The target is lipid-A-disaccharide synthase from Acetobacteraceae, possibly just one domain of it.

Target sequence: MQRVFYERKMVENTPQPLIWILAGEASGDVLGARLMHAIRAQNPTIRFAGVGGPRMEEEGLQSLFPMRDLAVMGLVEILPRIRALSARLDQAVTHIKAVKPDLVVTIDSPGFTLRLLRRIAGLGVLRVHYVAPKYGRGGNSG

Starting binder: MEKYKIIEVKLDEKKKTVIIKAKKGDKELIVDLPLDGLTLEQIYFDVNGKKMNAKELAEKYGYKVIR

All structures and binding effects described here were computed rather than measured.

## Trial 1: Tyr4→Asp

Tyr4→Asp, in a binder loop, was expected to reduce affinity. Tyrosine had hydrogen-bonded to target Asp102 and rested against both it and Leu126. Aspartate kept a backbone hydrogen bond to target Gly124 and found contacts with Val125 and Leu126, but none with Asp102. The binder shifted, and its Lys27 lost a salt bridge to Asp102. A small acid probably suited this partly acidic, partly greasy patch poorly.

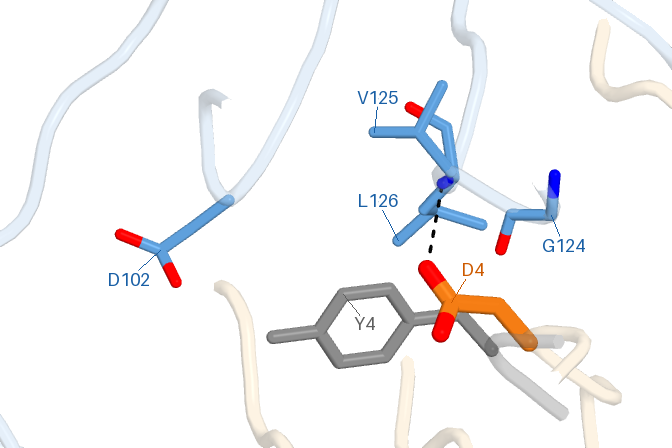
Tyr4→Asp near target Asp102, Gly124, Val125 and Leu126, with the old side chain gray, the new one orange and target residues blue. The close-ups each come from a single predicted structure, whose polar contacts are dashed; some don't hold up in repeat predictions, and the text doesn't count them.

## Trial 2: Tyr4→Trp and Asp46→Tyr

Together, Tyr4→Trp and Asp46→Tyr were expected to enhance affinity, and they became the baseline. Tryptophan gave up the hydrogen bond to target Asp102 but still lay against Asp102 and Leu126. On the binder's fourth strand, Tyr46 lost aspartate's salt bridge to target Arg127, kept the backbone pairing and packing there, and reached Leu117. Burying more nonpolar surface may have outweighed the lost polar contacts, though neither substitution could be credited alone.

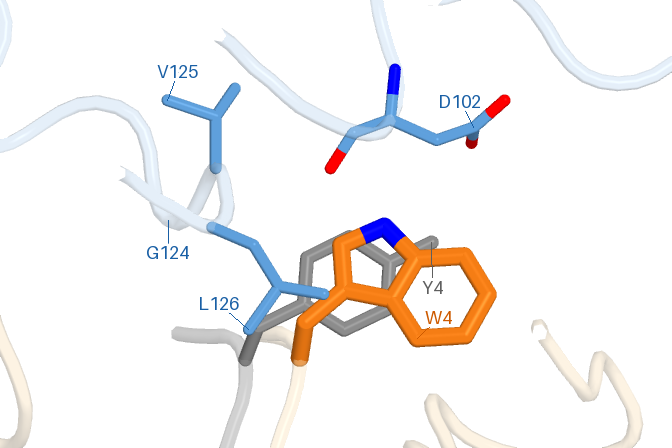
Tyr4→Trp beside target Asp102, Gly124, Val125 and Leu126.

## Trial 3: Gln42→Glu

Gln42→Glu, in the loop before the binder's fourth strand, was expected to hurt binding. Glutamine had engaged target Val131 through backbone pairing, packing and a side-chain hydrogen bond to its backbone. Glutamate retained only the pairing. It is nearly the same shape but lacks the amide NH₂, suggesting that this site needed a hydrogen-bond donor.

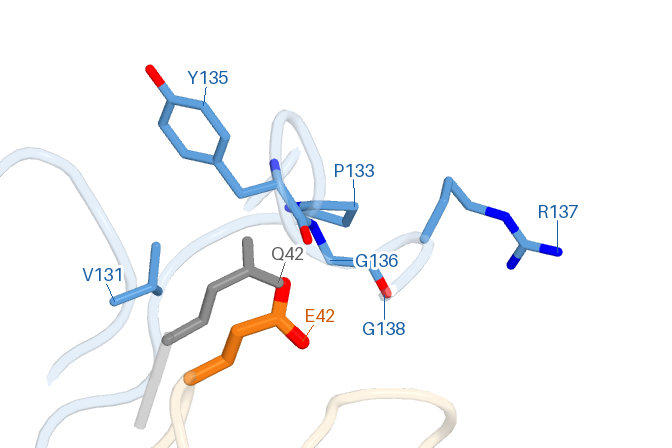
Gln42→Glu with target Val131, Pro133 and the stretch from Tyr135 to Gly138.

## Trial 4: Lys27→Met

Lower affinity was predicted for Lys27→Met, on the binder's third strand. Lysine had no stable target contact in this baseline, whereas methionine met target Tyr6. However, the binder moved, and its Gln42 stopped packing against target Val131. The new contact apparently did not make up for the shift or the lost positive charge.

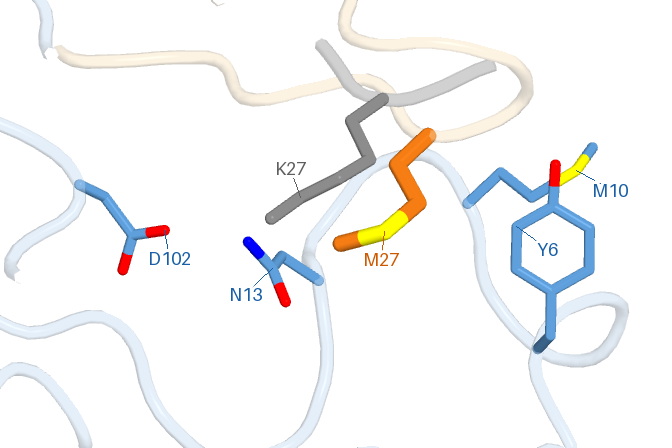
Lys27→Met near target Tyr6, Met10, Asn13 and Asp102.

## Trial 5: Asp26→Lys

Asp26→Lys was expected to help binding and was carried forward. Aspartate, in a binder loop, had made no consistent target contact, and lysine merely grazed target Met10. Binder Gln42 also lost its packing against target Val131, so the contacts did not explain the gain. The charge reversal may have acted at longer range.

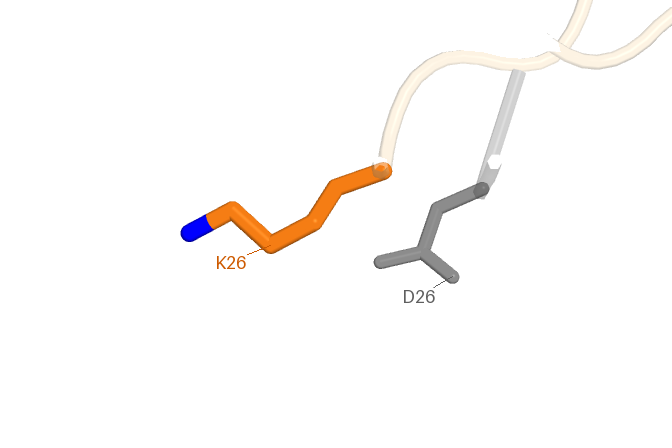
Asp26→Lys, with no target residue close enough to be drawn.

## Trial 6: Glu28→Ile

With Glu28→Ile, affinity was expected to rise, and the baseline took on this substitution. Glutamate had only brushed target Tyr6. Ile28, on the third strand, formed backbone hydrogen bonds with target Glu12 and Thr14, while binder Lys26 also paired with the Glu12 backbone. Because these bonds used the binder's main chain, isoleucine probably acted indirectly: β-branched residues favor strand geometry, and removing an acid may have let Glu12 approach.

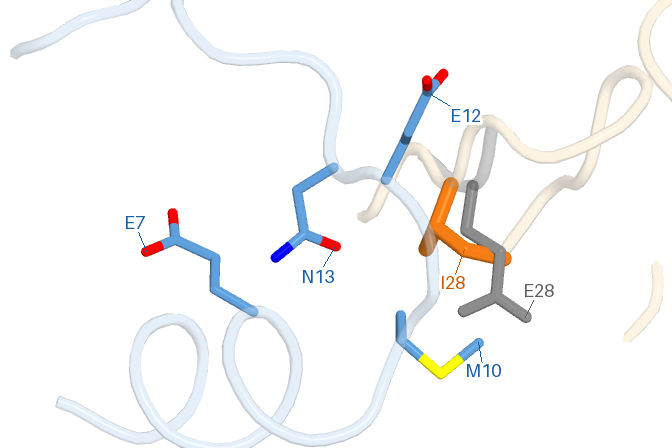
Glu28→Ile near target Glu7, Met10, Glu12 and Asn13.

## Trial 7: Leu38→Lys

Leu38→Lys was expected to weaken binding. From its binder loop, leucine had nestled against target Tyr130 and Ala132, while lysine touched Pro133 instead. Binder Gln42 also lost its side-chain hydrogen bond to target Val131. A flexible, charged residue was likely a poor cover for this largely nonpolar surface.

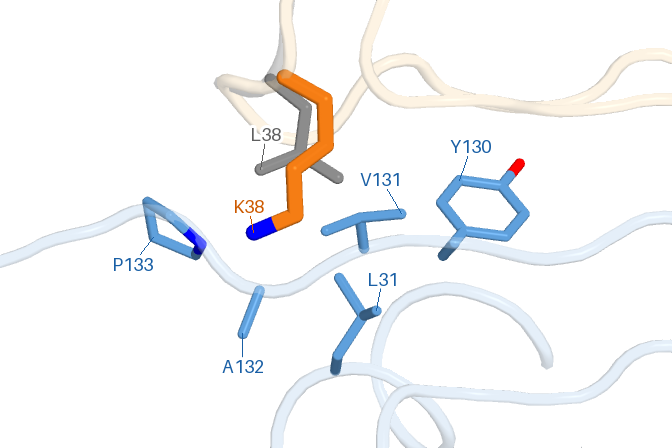
Leu38→Lys among target Leu31, Tyr130, Val131, Ala132 and Pro133.

## Trial 8: Tyr44→Val

Tyr44→Val was expected to leave affinity about the same, so the baseline stood. On the fourth strand, valine preserved the backbone pairing with target His129 but lost the ring's contact with Val131, which binder Gln42 now packed against. Binder Ala22 and Lys26 lost contacts with target Leu126 and Glu12, respectively. The backbone at position 44 seemed to matter more than the ring.

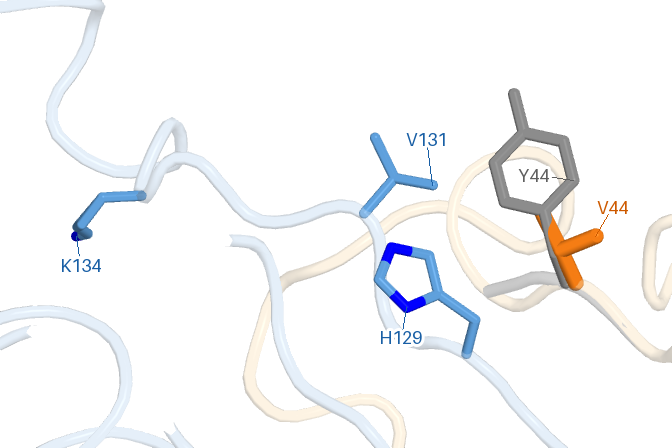
Tyr44→Val alongside target His129, Val131 and Lys134.

## Trial 9: Thr17→Ser and Val31→Ile

The pair Thr17→Ser and Val31→Ile was expected to enhance affinity and joined the baseline. Position 17, on the binder's second strand, had no lasting target contact with either residue. On the third strand, valine had scarcely reached target Leu103, whereas isoleucine, one carbon larger, sat against it. Binder Trp4 lost a contact with target Val125. Better filling beside Leu103 was a plausible explanation, but the substitutions were not tried separately.

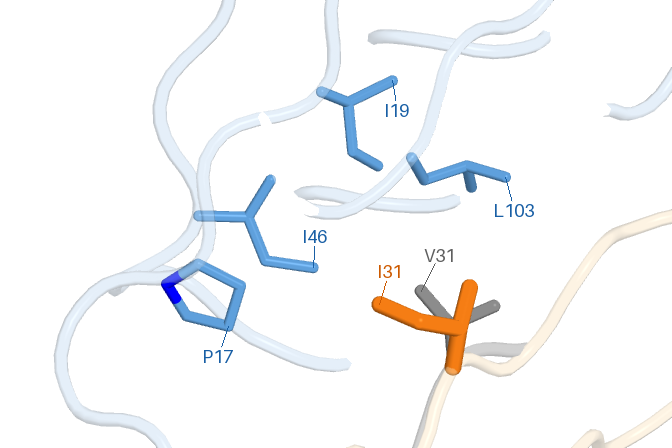
Val31→Ile facing target Pro17, Ile19, Ile46 and Leu103.

## Trial 10: Gln42→Asn

Gln42→Asn in the binder was expected to reduce affinity sharply. Asparagine kept the backbone pairing with target Val131 but lost the side-chain hydrogen bond, presumably because its amide was one methylene short. The binder shifted, separating its Ile28 from target Thr14 and its Pro34 from target Ile39. Taken with the glutamate result, this suggested that both reach and a donor group mattered.

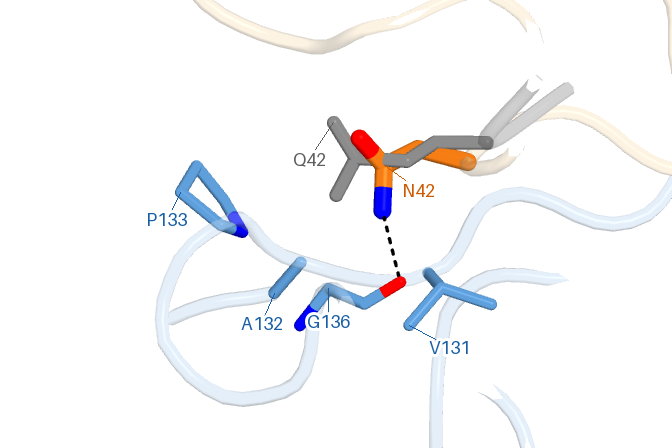
Gln42→Asn near target Val131, Ala132, Pro133 and Gly136.

## Trial 11: Asp36→Asn and Gln42→Asn

Combining Asp36→Asn with Gln42→Asn was expected to hurt badly. No reliable bound arrangement emerged, so the new contacts were unknown. In the baseline, loop residue Asp36 had touched target Leu31 and formed a salt bridge with Arg34, which neutral asparagine cannot make. Since Gln42→Asn alone had already caused a large predicted loss, the share due to position 36 remained unclear.

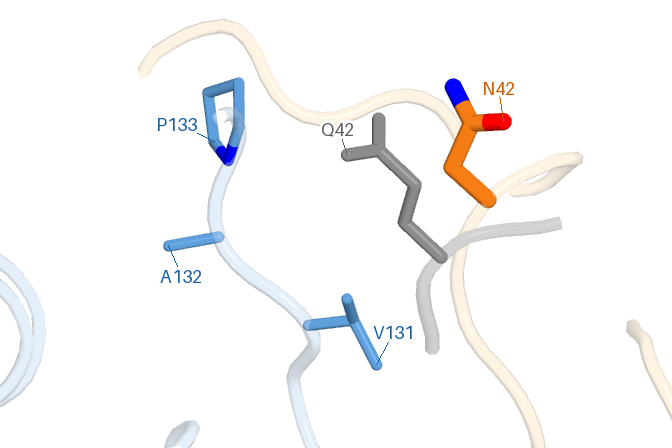
Gln42→Asn, with the variant laid onto the earlier design's pose, beside target Val131, Ala132 and Pro133.

## Trial 12: Trp4→Glu

Affinity was expected to fall with Trp4→Glu. Glutamate kept tryptophan's contacts with target Asp102, Gly124 and Leu126, and even added Val125 packing and a hydrogen bond to the Leu126 backbone. But it placed a negative charge close to Asp102. Binder Lys24 gained a salt bridge to that aspartate, while Ile28 lost its bonds to target Thr14. Both acids tried at position 4 had now fared worse than an aromatic, consistent with charge repulsion and the loss of a broad ring.

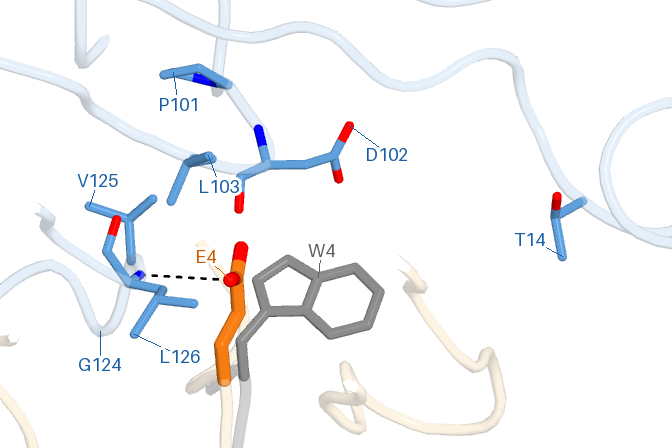
Trp4→Glu among target residues including Asp102, Gly124, Val125 and Leu126.

## Trial 13: Gln42→Asn and Asn48→Asp

A large drop in affinity was predicted for Gln42→Asn with Asn48→Asp. Binder loop position 48 had no persistent target contact before or after, and Asn42 again lacked the side-chain bond to target Val131. The binder moved, pulling its Trp4 off target Asp102 and Gly124, and its Ile6 from target Leu126 to Ile19. The shorter amide at position 42 could have accounted for the loss by itself.

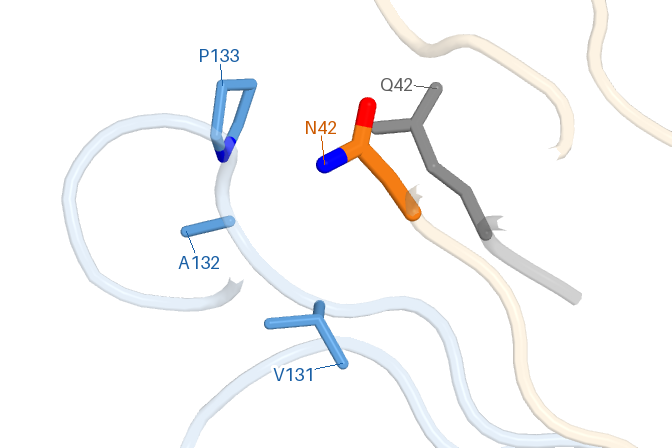
Gln42→Asn next to target Val131, Ala132 and Pro133.

## Trial 14: Lys26→Arg

Lys26→Arg was expected to make little difference and was not kept. Lysine had just skimmed target Lys9, Val11 and Glu12, and arginine made no regular contact. Their similar showing fitted the idea that charge mattered more than a specific fit at this loop position.

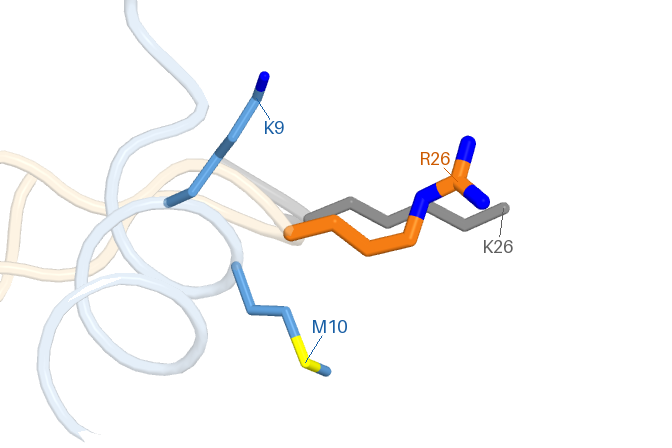
Lys26→Arg near target Lys9 and Met10.

## Trial 15: Lys23→Leu and Tyr46→Leu

Lys23→Leu with Tyr46→Leu left predicted affinity essentially unchanged, and the baseline remained. On the second strand, Leu23 met target Tyr6 and Val11, where lysine had made no firm contact. Leu46 reproduced tyrosine's packing against target Leu117 and Arg127, along with the backbone pairing. Position 46 apparently did not require a ring, although the two effects could have offset each other.

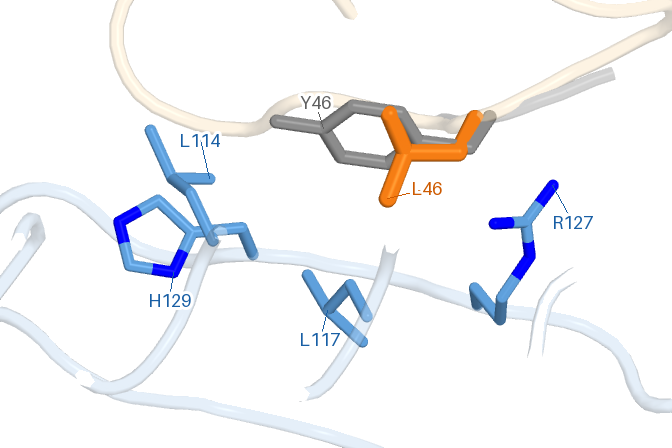
Tyr46→Leu beside target Leu114, Leu117, Arg127 and His129.

## Trial 16: Lys26→Tyr and Ile43→Lys

Lys26→Tyr plus Ile43→Lys was expected to reduce affinity severely. The complex could not be modelled with confidence. In the baseline, Lys26 had been peripheral, while Ile43, on the fourth strand, had lain against target Tyr130. Putting a charge into that nonpolar contact was the likelier cause, but losing the charge at position 26 may have contributed.

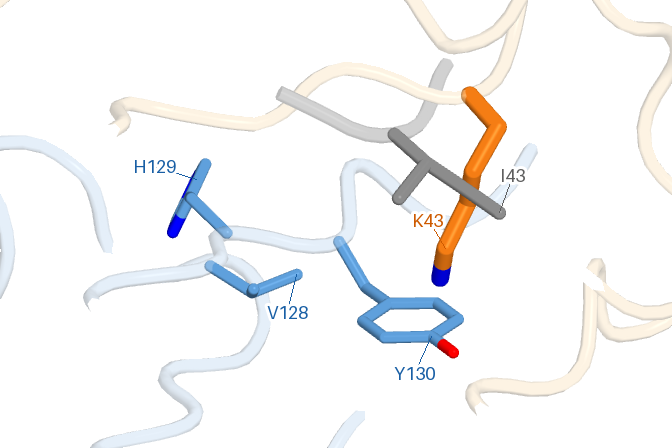
Ile43→Lys, with the variant laid onto the earlier design's pose, near target Val128, His129 and Tyr130.

## Trial 17: Asp32→Phe and Tyr46→Phe

Asp32→Phe and Tyr46→Phe were together expected neither to help nor to hurt appreciably, and were not adopted. On the third strand, Phe32 leaned on the target's Gln42, as aspartate had. Phe46 kept tyrosine's contacts with target Leu117 and Arg127 and added His129. The tyrosine hydroxyl seemed dispensable, and the extra contact brought no evident gain.

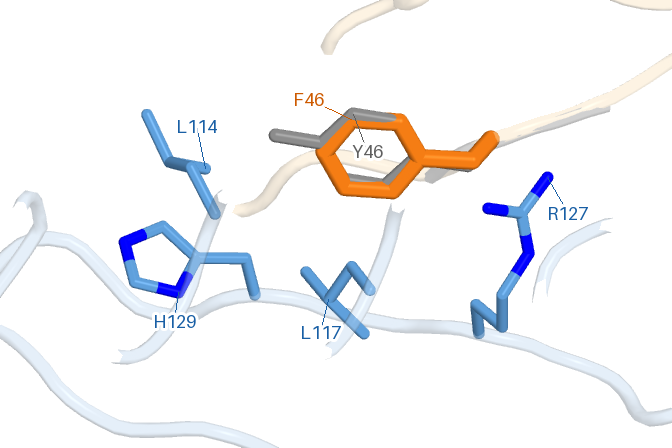
Tyr46→Phe beside target Leu114, Leu117, Arg127 and His129.

## The final design and what the target favors

The best design was the baseline from trial 9, carrying Tyr4→Trp, Thr17→Ser, Asp26→Lys, Glu28→Ile, Val31→Ile and Asp46→Tyr. It was expected to bind far better than the starting design, and its interface was modelled with confidence.

Final binder: MEKWKIIEVKLDEKKKSVIIKAKKGKKILIIDLPLDGLTLEQIYFYVNGKKMNAKELAEKYGYKVIR

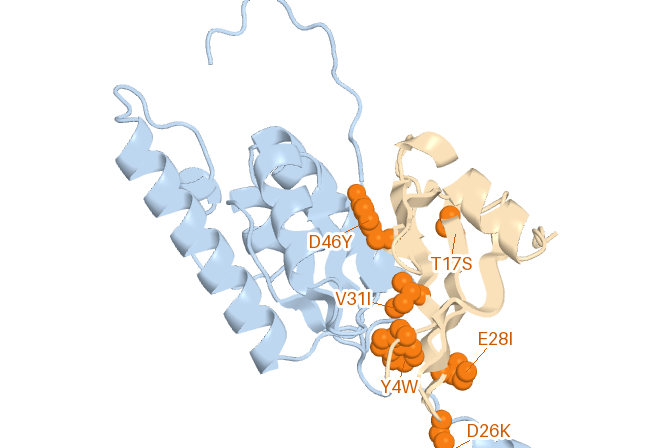
The final complex, with the target pale blue, the binder pale orange and side chains that differ from the start shown as orange spheres.

The predictions favored a binder whose residues 42 to 46 paired backbone to backbone with target Val131, His129 and Arg127. Glutamine was the clear preference at binder position 42, apparently for its length and hydrogen-bond donor. Position 44 tolerated valine, and position 46 appeared to accept tyrosine, phenylalanine or leucine against target Leu117.

Around that strand, the favored designs had nonpolar Leu38 and Ile43 on target Tyr130, Ile31 on target Leu103, and an aromatic at position 4 over target Asp102 and Leu126. At the edge, they had Ile28 pairing with target Thr14 and a positive residue at position 26. Binder Pro34 against the target helix around Ala38, Leu33 and Phe45 on target Val128, and the Asp36 salt bridge to target Arg34 persisted, though none was tested alone.

The predictions argued against acids at binder position 4, glutamate or asparagine at 42, methionine at 27, lysine at 38 and, less certainly, lysine at 43.